Client: Which surface of the target does this minibinder cover?

Consultant: A mostly helical face of twitching motility protein PilT from Oscillospiraceae, where small alanines and glycines lie among aromatic and charged side chains. The structures and binding outcomes here are all computed, not measured.

Client: The target sequence is: MLQLIAGSKGTGKTKKIVGQAKAAVSQTDGKVAFIEKGAELTYDLPHDVRLFNTDDYDIGGAEAFYGFLAGIAASDYDVKHIFVDSVVKIVGDNTALVTEFVEKVDRLARKQEIEIVMTLSRDASEFSENINRFIVTNLA

The starting binder, our first template, is: MSDDEQLREILRMIEESGQNNLGRAADAFEQVKEESPDPAALRAFLKVFKREVERYIREKAAREAQ

A model of the two together, with the target as the first chain:
């Protein structure tokens, strides 16, 4: 299933999701993938976490990133956790497109039986009802 | 090469490697086709899928050589 960590810039979303990835790799029998745009987290994650930089694949936009997530899930049955930091940097901030994207990702996660967690750099005032159902943490 | 031809190539690589994920890979491919008609999605799927299967094959070969 999909879960979102929401909050405006500077509220500690990256620190929280990095902490969750570390906990997952130590507590699960499955594998953990972590996705970002750029290489900012290379030294912040343990070696057991498979780190993807979307720039290495020329990935941008909601549709390409949905396919990217599906490809990671397809490639290794043992992947049970996927973490995405700063999803807006990858897919853009168009609310309708983000909403459609998170709904598709939730269906992917449920069908593949994986846990997906993403950080969303959105002010609480910018949240729609359609996105709010996926928010498990709102950092203000 | 068509997207279907690319998928078949990758699935052959999986069979040769002994991975047990052929059905899941085919299901994921069909899910992407159904949910995202934009060819960008399926191209991204195939690109990362192929690279990760190739990495698995290289890592398996390295372990067996030790």
């Amino acid at each position: 299933m999909l879960q979102l960590i929401a909050g405006s810039k500077g509220t500690g979303k990256t620190k929280k999701i990095v902490g969750q990835a570390k906990a997952a790799v130590s507590q699960t029998d499955g594998k953990v993938a972590f996705i970002e745009k750029g290489a900012e987290l290379t030294y912040d994650l343990p070696h057991d976490v498979r780190l993807f930089n979307t720039d290495d694949y020329d990935i941008g936009g909601a549709e390409a990133f949905y396919g990217f997530l599906a490809g990671i899930a397809a490639s290794d049955y043992d992947v049970k956790h996927i973490f995405v930091d700063s999803v807006v940097k990858i897919v853009g901030d168009n609310t309708a497109l983000v909403t459609e994207f998170v709904e598709k990702v939730d269906r992917l996660a449920r069908k593949q039986e994986i846990e997906i967690v993403m950080t969303l750099s959105r002010d609480a005032s910018e949240f729609s009802e359609n996105i709010n159902r996926f928010i498990v943490t709102n950092l203000a | 090469m068509s997207d279907d031809e690319q998928l078949r190539e990758i699935l052959r690589m999986i069979e040769e490697s002994g991975q047990n994920n052929l059905g899941r890979a085919a299901d994921a491919f069909e899910q992407v086709k159904e949910e995202s008609p934009d060819p960008a999605a399926l191209r991204a799927f195939l690109k990362v899928f192929k690279r990760e299967v190739e990495r698995y094959i290289r890592e398996k070969a390295a372990r067996e050589a030790q």

Assess whether E35Y+A44W+R55W in the binder damages binding.

Consultant: It does; predicted binding suffers badly. Y35 gives up the salt bridge to target R107, and W55 still lies against target R50. W44 puts a large ring against target Y57, I59, A64 and G67, while binder K47 loses its hold on target Y57 and D58. The tryptophan may be crowding K47 out, but no single substitution can be blamed.

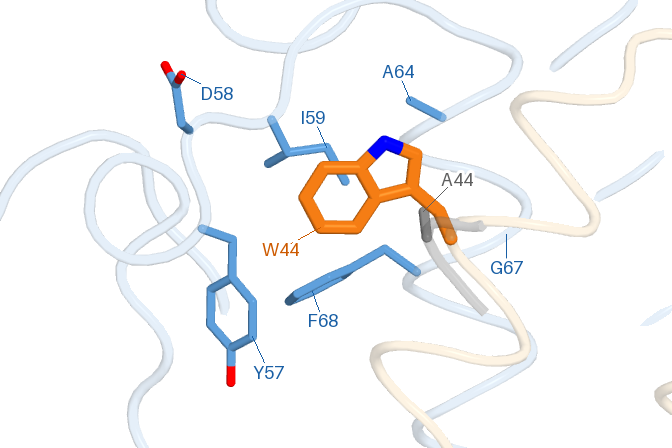
A44W near target Y57, I59, A64 and G67, with the old side chain gray, the new one orange and target residues blue. These views use one predicted model apiece and draw its polar contacts as dashes; only those that persist from model to model count as bonds in the text.

Client: Is Q31E better, worse or the same as the template?

Consultant: About the same, by prediction. In the binder's second helix, Q31 rests on target L108, whereas E31 pairs with target K111. Binder K47 meanwhile loses its salt bridge to target D58, so gains and losses may cancel. The template stays.

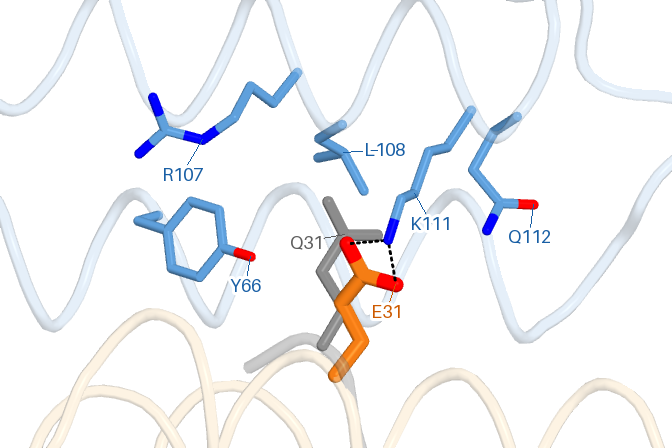
Q31E near target L108 and K111.

Client: Does R24Y+S36H+R51Y impair binding?

Consultant: Yes, predicted binding is severely impaired. Y24 gains hydrogen bonds to target Q112 and the A73 backbone. However, H36 lacks the serine's hydrogen bond to target E63, and Y51 lacks the arginine's to the target D56 backbone. Those polar links may matter more than the added ring contacts, though their effects cannot be separated.

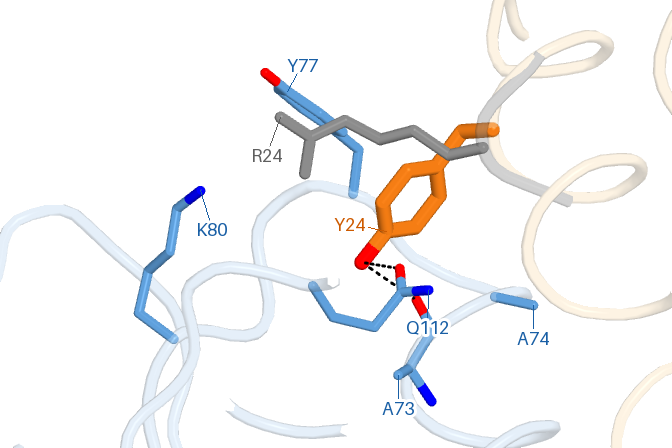
R24Y near target A73, A74, Y77 and Q112.

Client: Does N20D improve recognition of the target?

Consultant: No; predicted recognition is essentially unaffected. This binder loop position goes from having no steady partner to just grazing target Y77, so the new charge probably has little to act on.

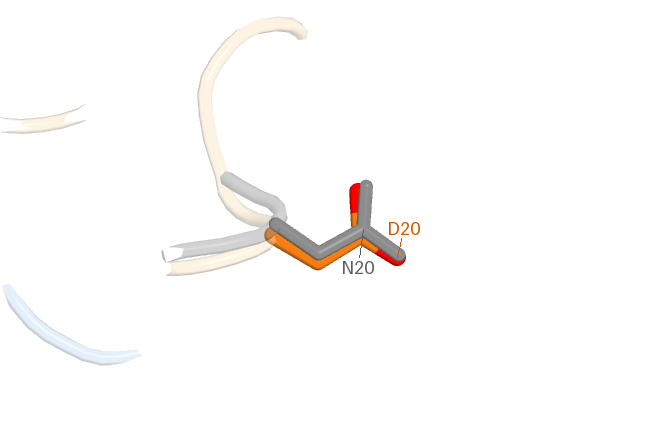
N20D, with no target residue near enough to draw.

Client: Compared with the template, does D4E+R24K+A28L bind more strongly?

Consultant: Yes, predicted binding improves, and this candidate becomes the template. A28 only brushed the target, whereas L28 packs against target A73, A74 and Q112. K24 keeps the contact with target Y77, sheds the arginine's closeness to positively charged target K80, and hydrogen-bonds to the target backbone at A73 and D76. Position 4 stays off the interface. Leucine covering two small alanines is a plausible source of the gain, but the credit is shared.

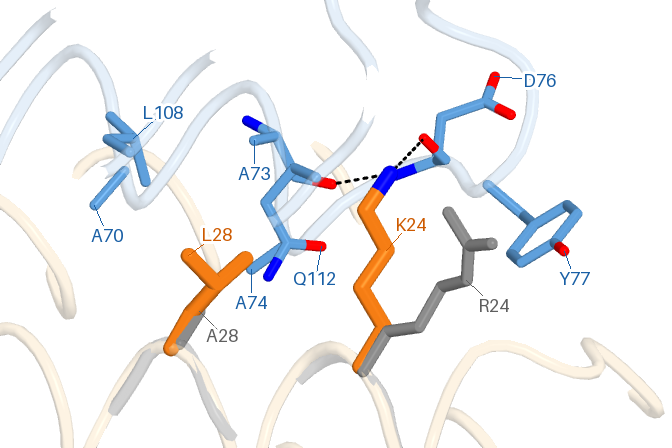
R24K and A28L near target A73, A74, D76, Y77 and Q112.

Client: Assess whether D38N+V48F+R55E damages binding.

Consultant: It does; predicted binding falls steeply. N38 still meets target E63. In the third helix, V48 sits against target Y57, F68 and G71, and F48 extends to target F52 and I72 too, but binder K47 loses target Y57. E55 removes a like-charge pairing with target R50, yet forms no steady contact itself. The phenylalanine may be too bulky, though it is not tested alone.

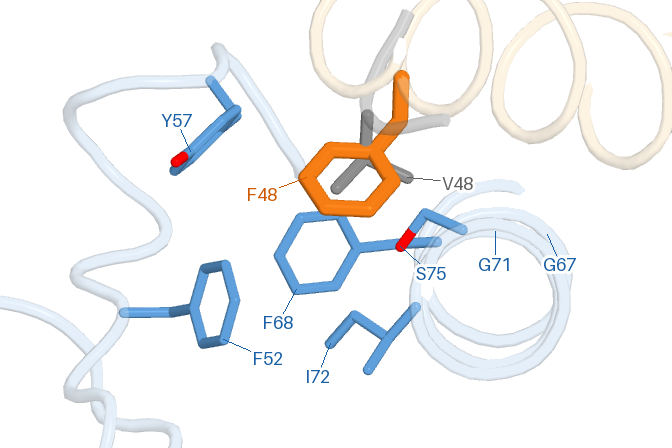
V48F near target F52, Y57, F68, G71 and I72.

Client: Is E35D better, worse or the same?

Consultant: It is predicted to be about the same. The shorter acid no longer reaches target K104 or the salt bridge with R107, and hydrogen-bonds to target Y66 instead. That salt bridge therefore looks replaceable. The template keeps E35.

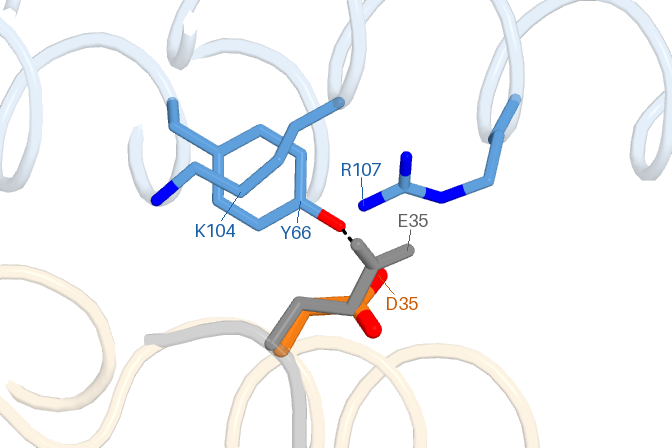
E35D near target Y66, K104 and R107.

Client: Does K24I impair binding?

Consultant: No; predicted binding is left intact. Isoleucine cannot make the lysine's hydrogen bonds to the target backbone, but it still leans on target Y77. Those bonds seem dispensable, which points tentatively to L28 as the source of the earlier gain. K24 stays.

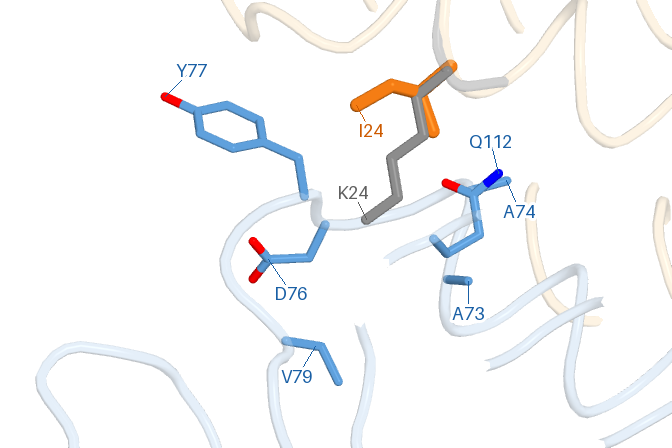
K24I near target A73, D76 and Y77.

Client: Does I14M improve recognition?

Consultant: Yes, predicted recognition improves, and M14 joins the template. In the first helix, I14 has no steady target contact, while the longer, flexible methionine just reaches target A74 and S75. Binder A25 now settles on target A74, although binder N21 and K24 each lose a hydrogen bond to the target backbone. A subtle repacking may be responsible; the contacts do not fully explain it.

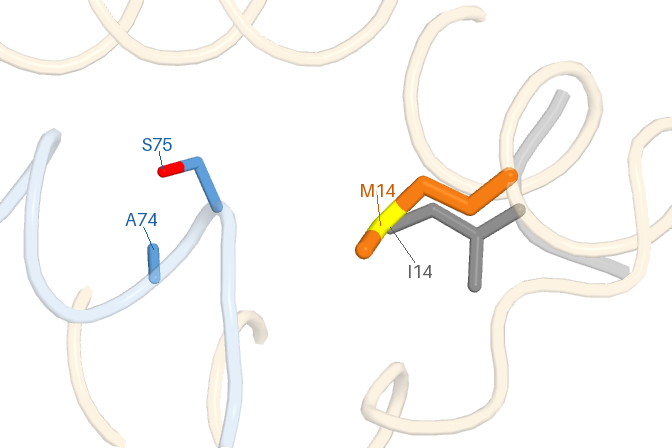
I14M near target A74 and S75.

Client: Against this template, does A25G+K47H+F49P bind more strongly?

Consultant: No, predicted binding declines sharply. G25 all but leaves target A74. H47 still touches target Y57 but loses the hydrogen bond to its backbone. P49 trades the phenylalanine's coverage of target A74 and S75 for contact with G71. Glycine and proline also tend to destabilize helices, so several causes are plausible.

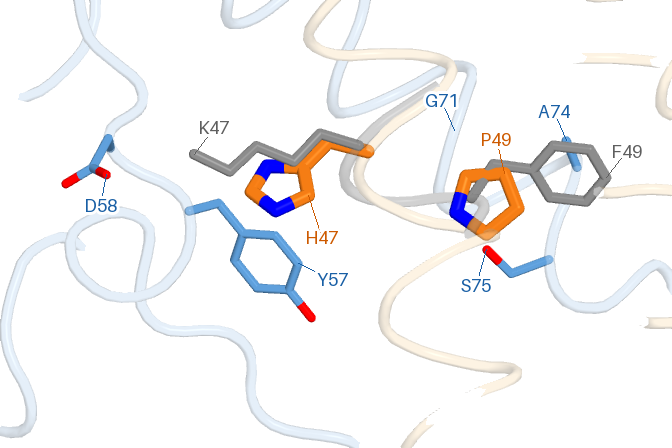
F49P and K47H near target Y57, G71, A74 and S75.

Client: Assess whether V48I damages binding.

Consultant: It doesn't; predicted binding is stable. Isoleucine keeps the valine's contacts with target Y57, F68 and G71 and adds F52. Unlike in the phenylalanine candidate, binder K47 holds on to target Y57. There seems to be room for one more carbon, without a clear reward, so V48 remains.

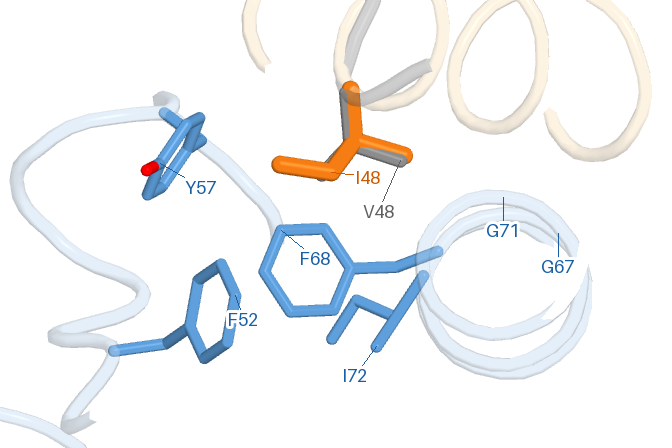
V48I near target F52, Y57, F68 and G71.

Client: Is K50R better, worse or the same?

Consultant: Much the same in the prediction. Binder position 50 is in the third helix, but neither side chain meets the target steadily, and the charge is conserved.

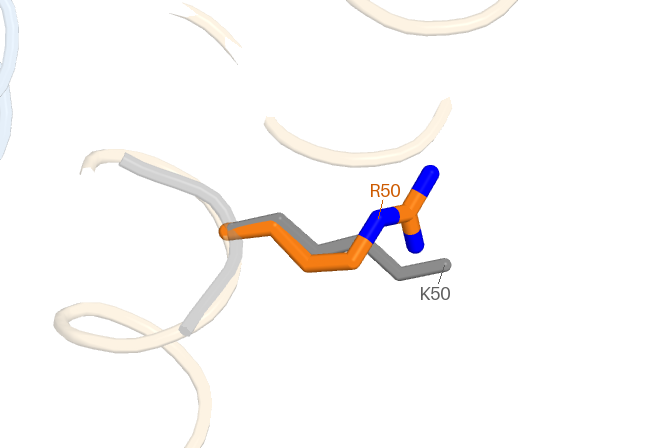
K50R, with no target residue within drawing range.

Client: Does S2T+N20D+Q31E impair binding?

Consultant: No; predicted binding holds, and the template is unchanged. Position 2 stays clear of the target, and D20 again skims target Y77. E31 now only brushes target Y66, L108, K111 and Q112. Its earlier salt bridge with K111 does not recur, suggesting that the pairing is a loose one.

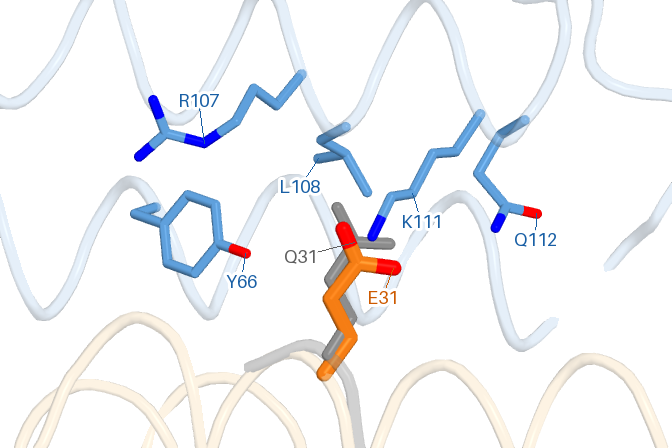
Q31E near target Y66, L108, K111 and Q112.

Client: Does A25V improve recognition?

Consultant: No, predicted recognition worsens. Valine meets target A74 just as alanine does, but neighboring binder K24 stops packing on target A73. The branched side chain may be too large for this close approach, and it suits a helix less well. A25 stays.

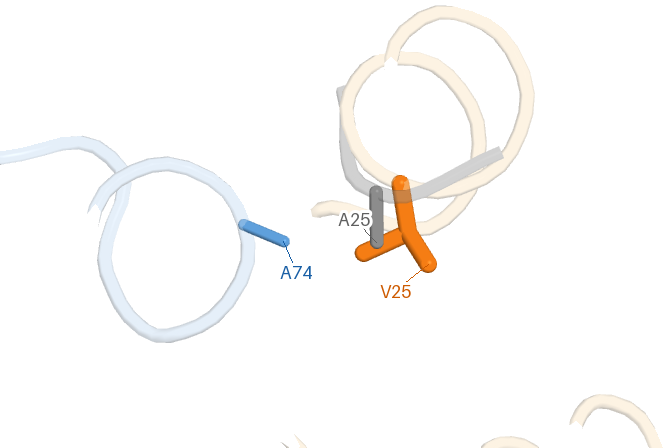
A25V beside target A74.

Client: Does N20D alone bind more strongly than the current template?

Consultant: No, predicted binding is on a par. As on the starting binder, the aspartate makes only glancing contact with target Y77, where the asparagine has no steady partner.

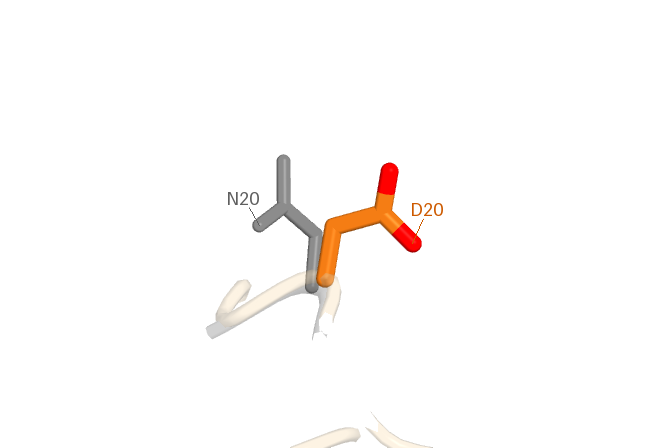
N20D, shown without target residues because none is close enough.

Client: Assess whether E16D damages binding.

Consultant: It doesn't; predicted binding is steady. This first-helix position has no lasting target contact with either acid, so shortening it leaves the interface much as it is.

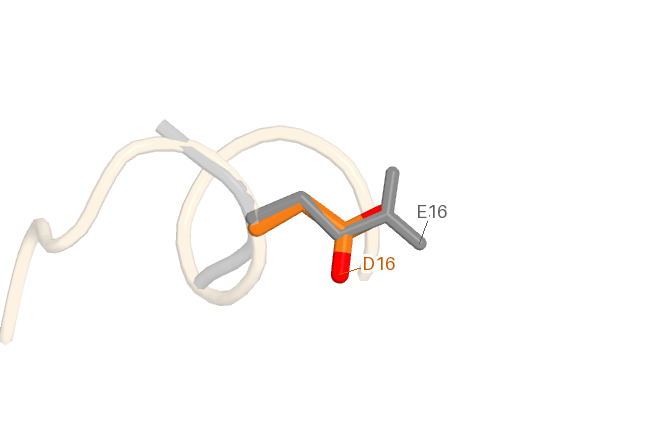
E16D, with no target residue close enough to show.

Client: Which design is best overall?

Consultant: The template carrying D4E+I14M+R24K+A28L. It is predicted to bind far better than the start, and its interface is modelled with confidence. Its sequence is: MSDEEQLREILRMMEESGQNNLGKAADLFEQVKEESPDPAALRAFLKVFKREVERYIREKAAREAQ

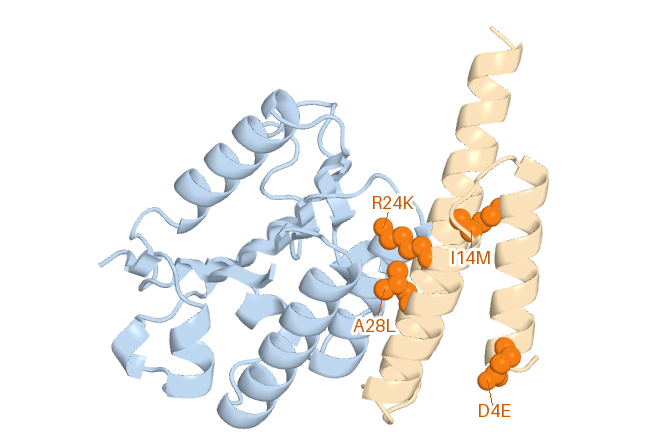
The whole final complex, with the target pale blue, the binder pale orange and the side chains that differ from the start as orange spheres.

Client: What does this target want from a binder?

Consultant: The predictions favor nonpolar cover over the target's small residues from G67 to S75. Binder F45 and F49 provide broad rings, L28 covers target A73 and A74, and methionine is preferred to isoleucine at binder 14. Close approaches seem to need modest side chains: alanine at binder 25 and 44, and valine or isoleucine at 48.

Around that core, they favor keeping the hydrogen bonds from binder K47 and R51 to the target backbone at Y57 and D56, and from binder S36 to target E63. Every candidate with a steep predicted loss breaks at least one, although each carries several substitutions. Binder 24 accepts lysine or isoleucine against target Y77, 31 takes glutamine or glutamate, and 35 takes either acid.

Avoid valine at binder 25, and be wary of large rings at 44 and 48, or glycine and proline in the contacting helices. Extra contacts alone do not raise predicted binding, least of all when established hydrogen bonds are lost along the way.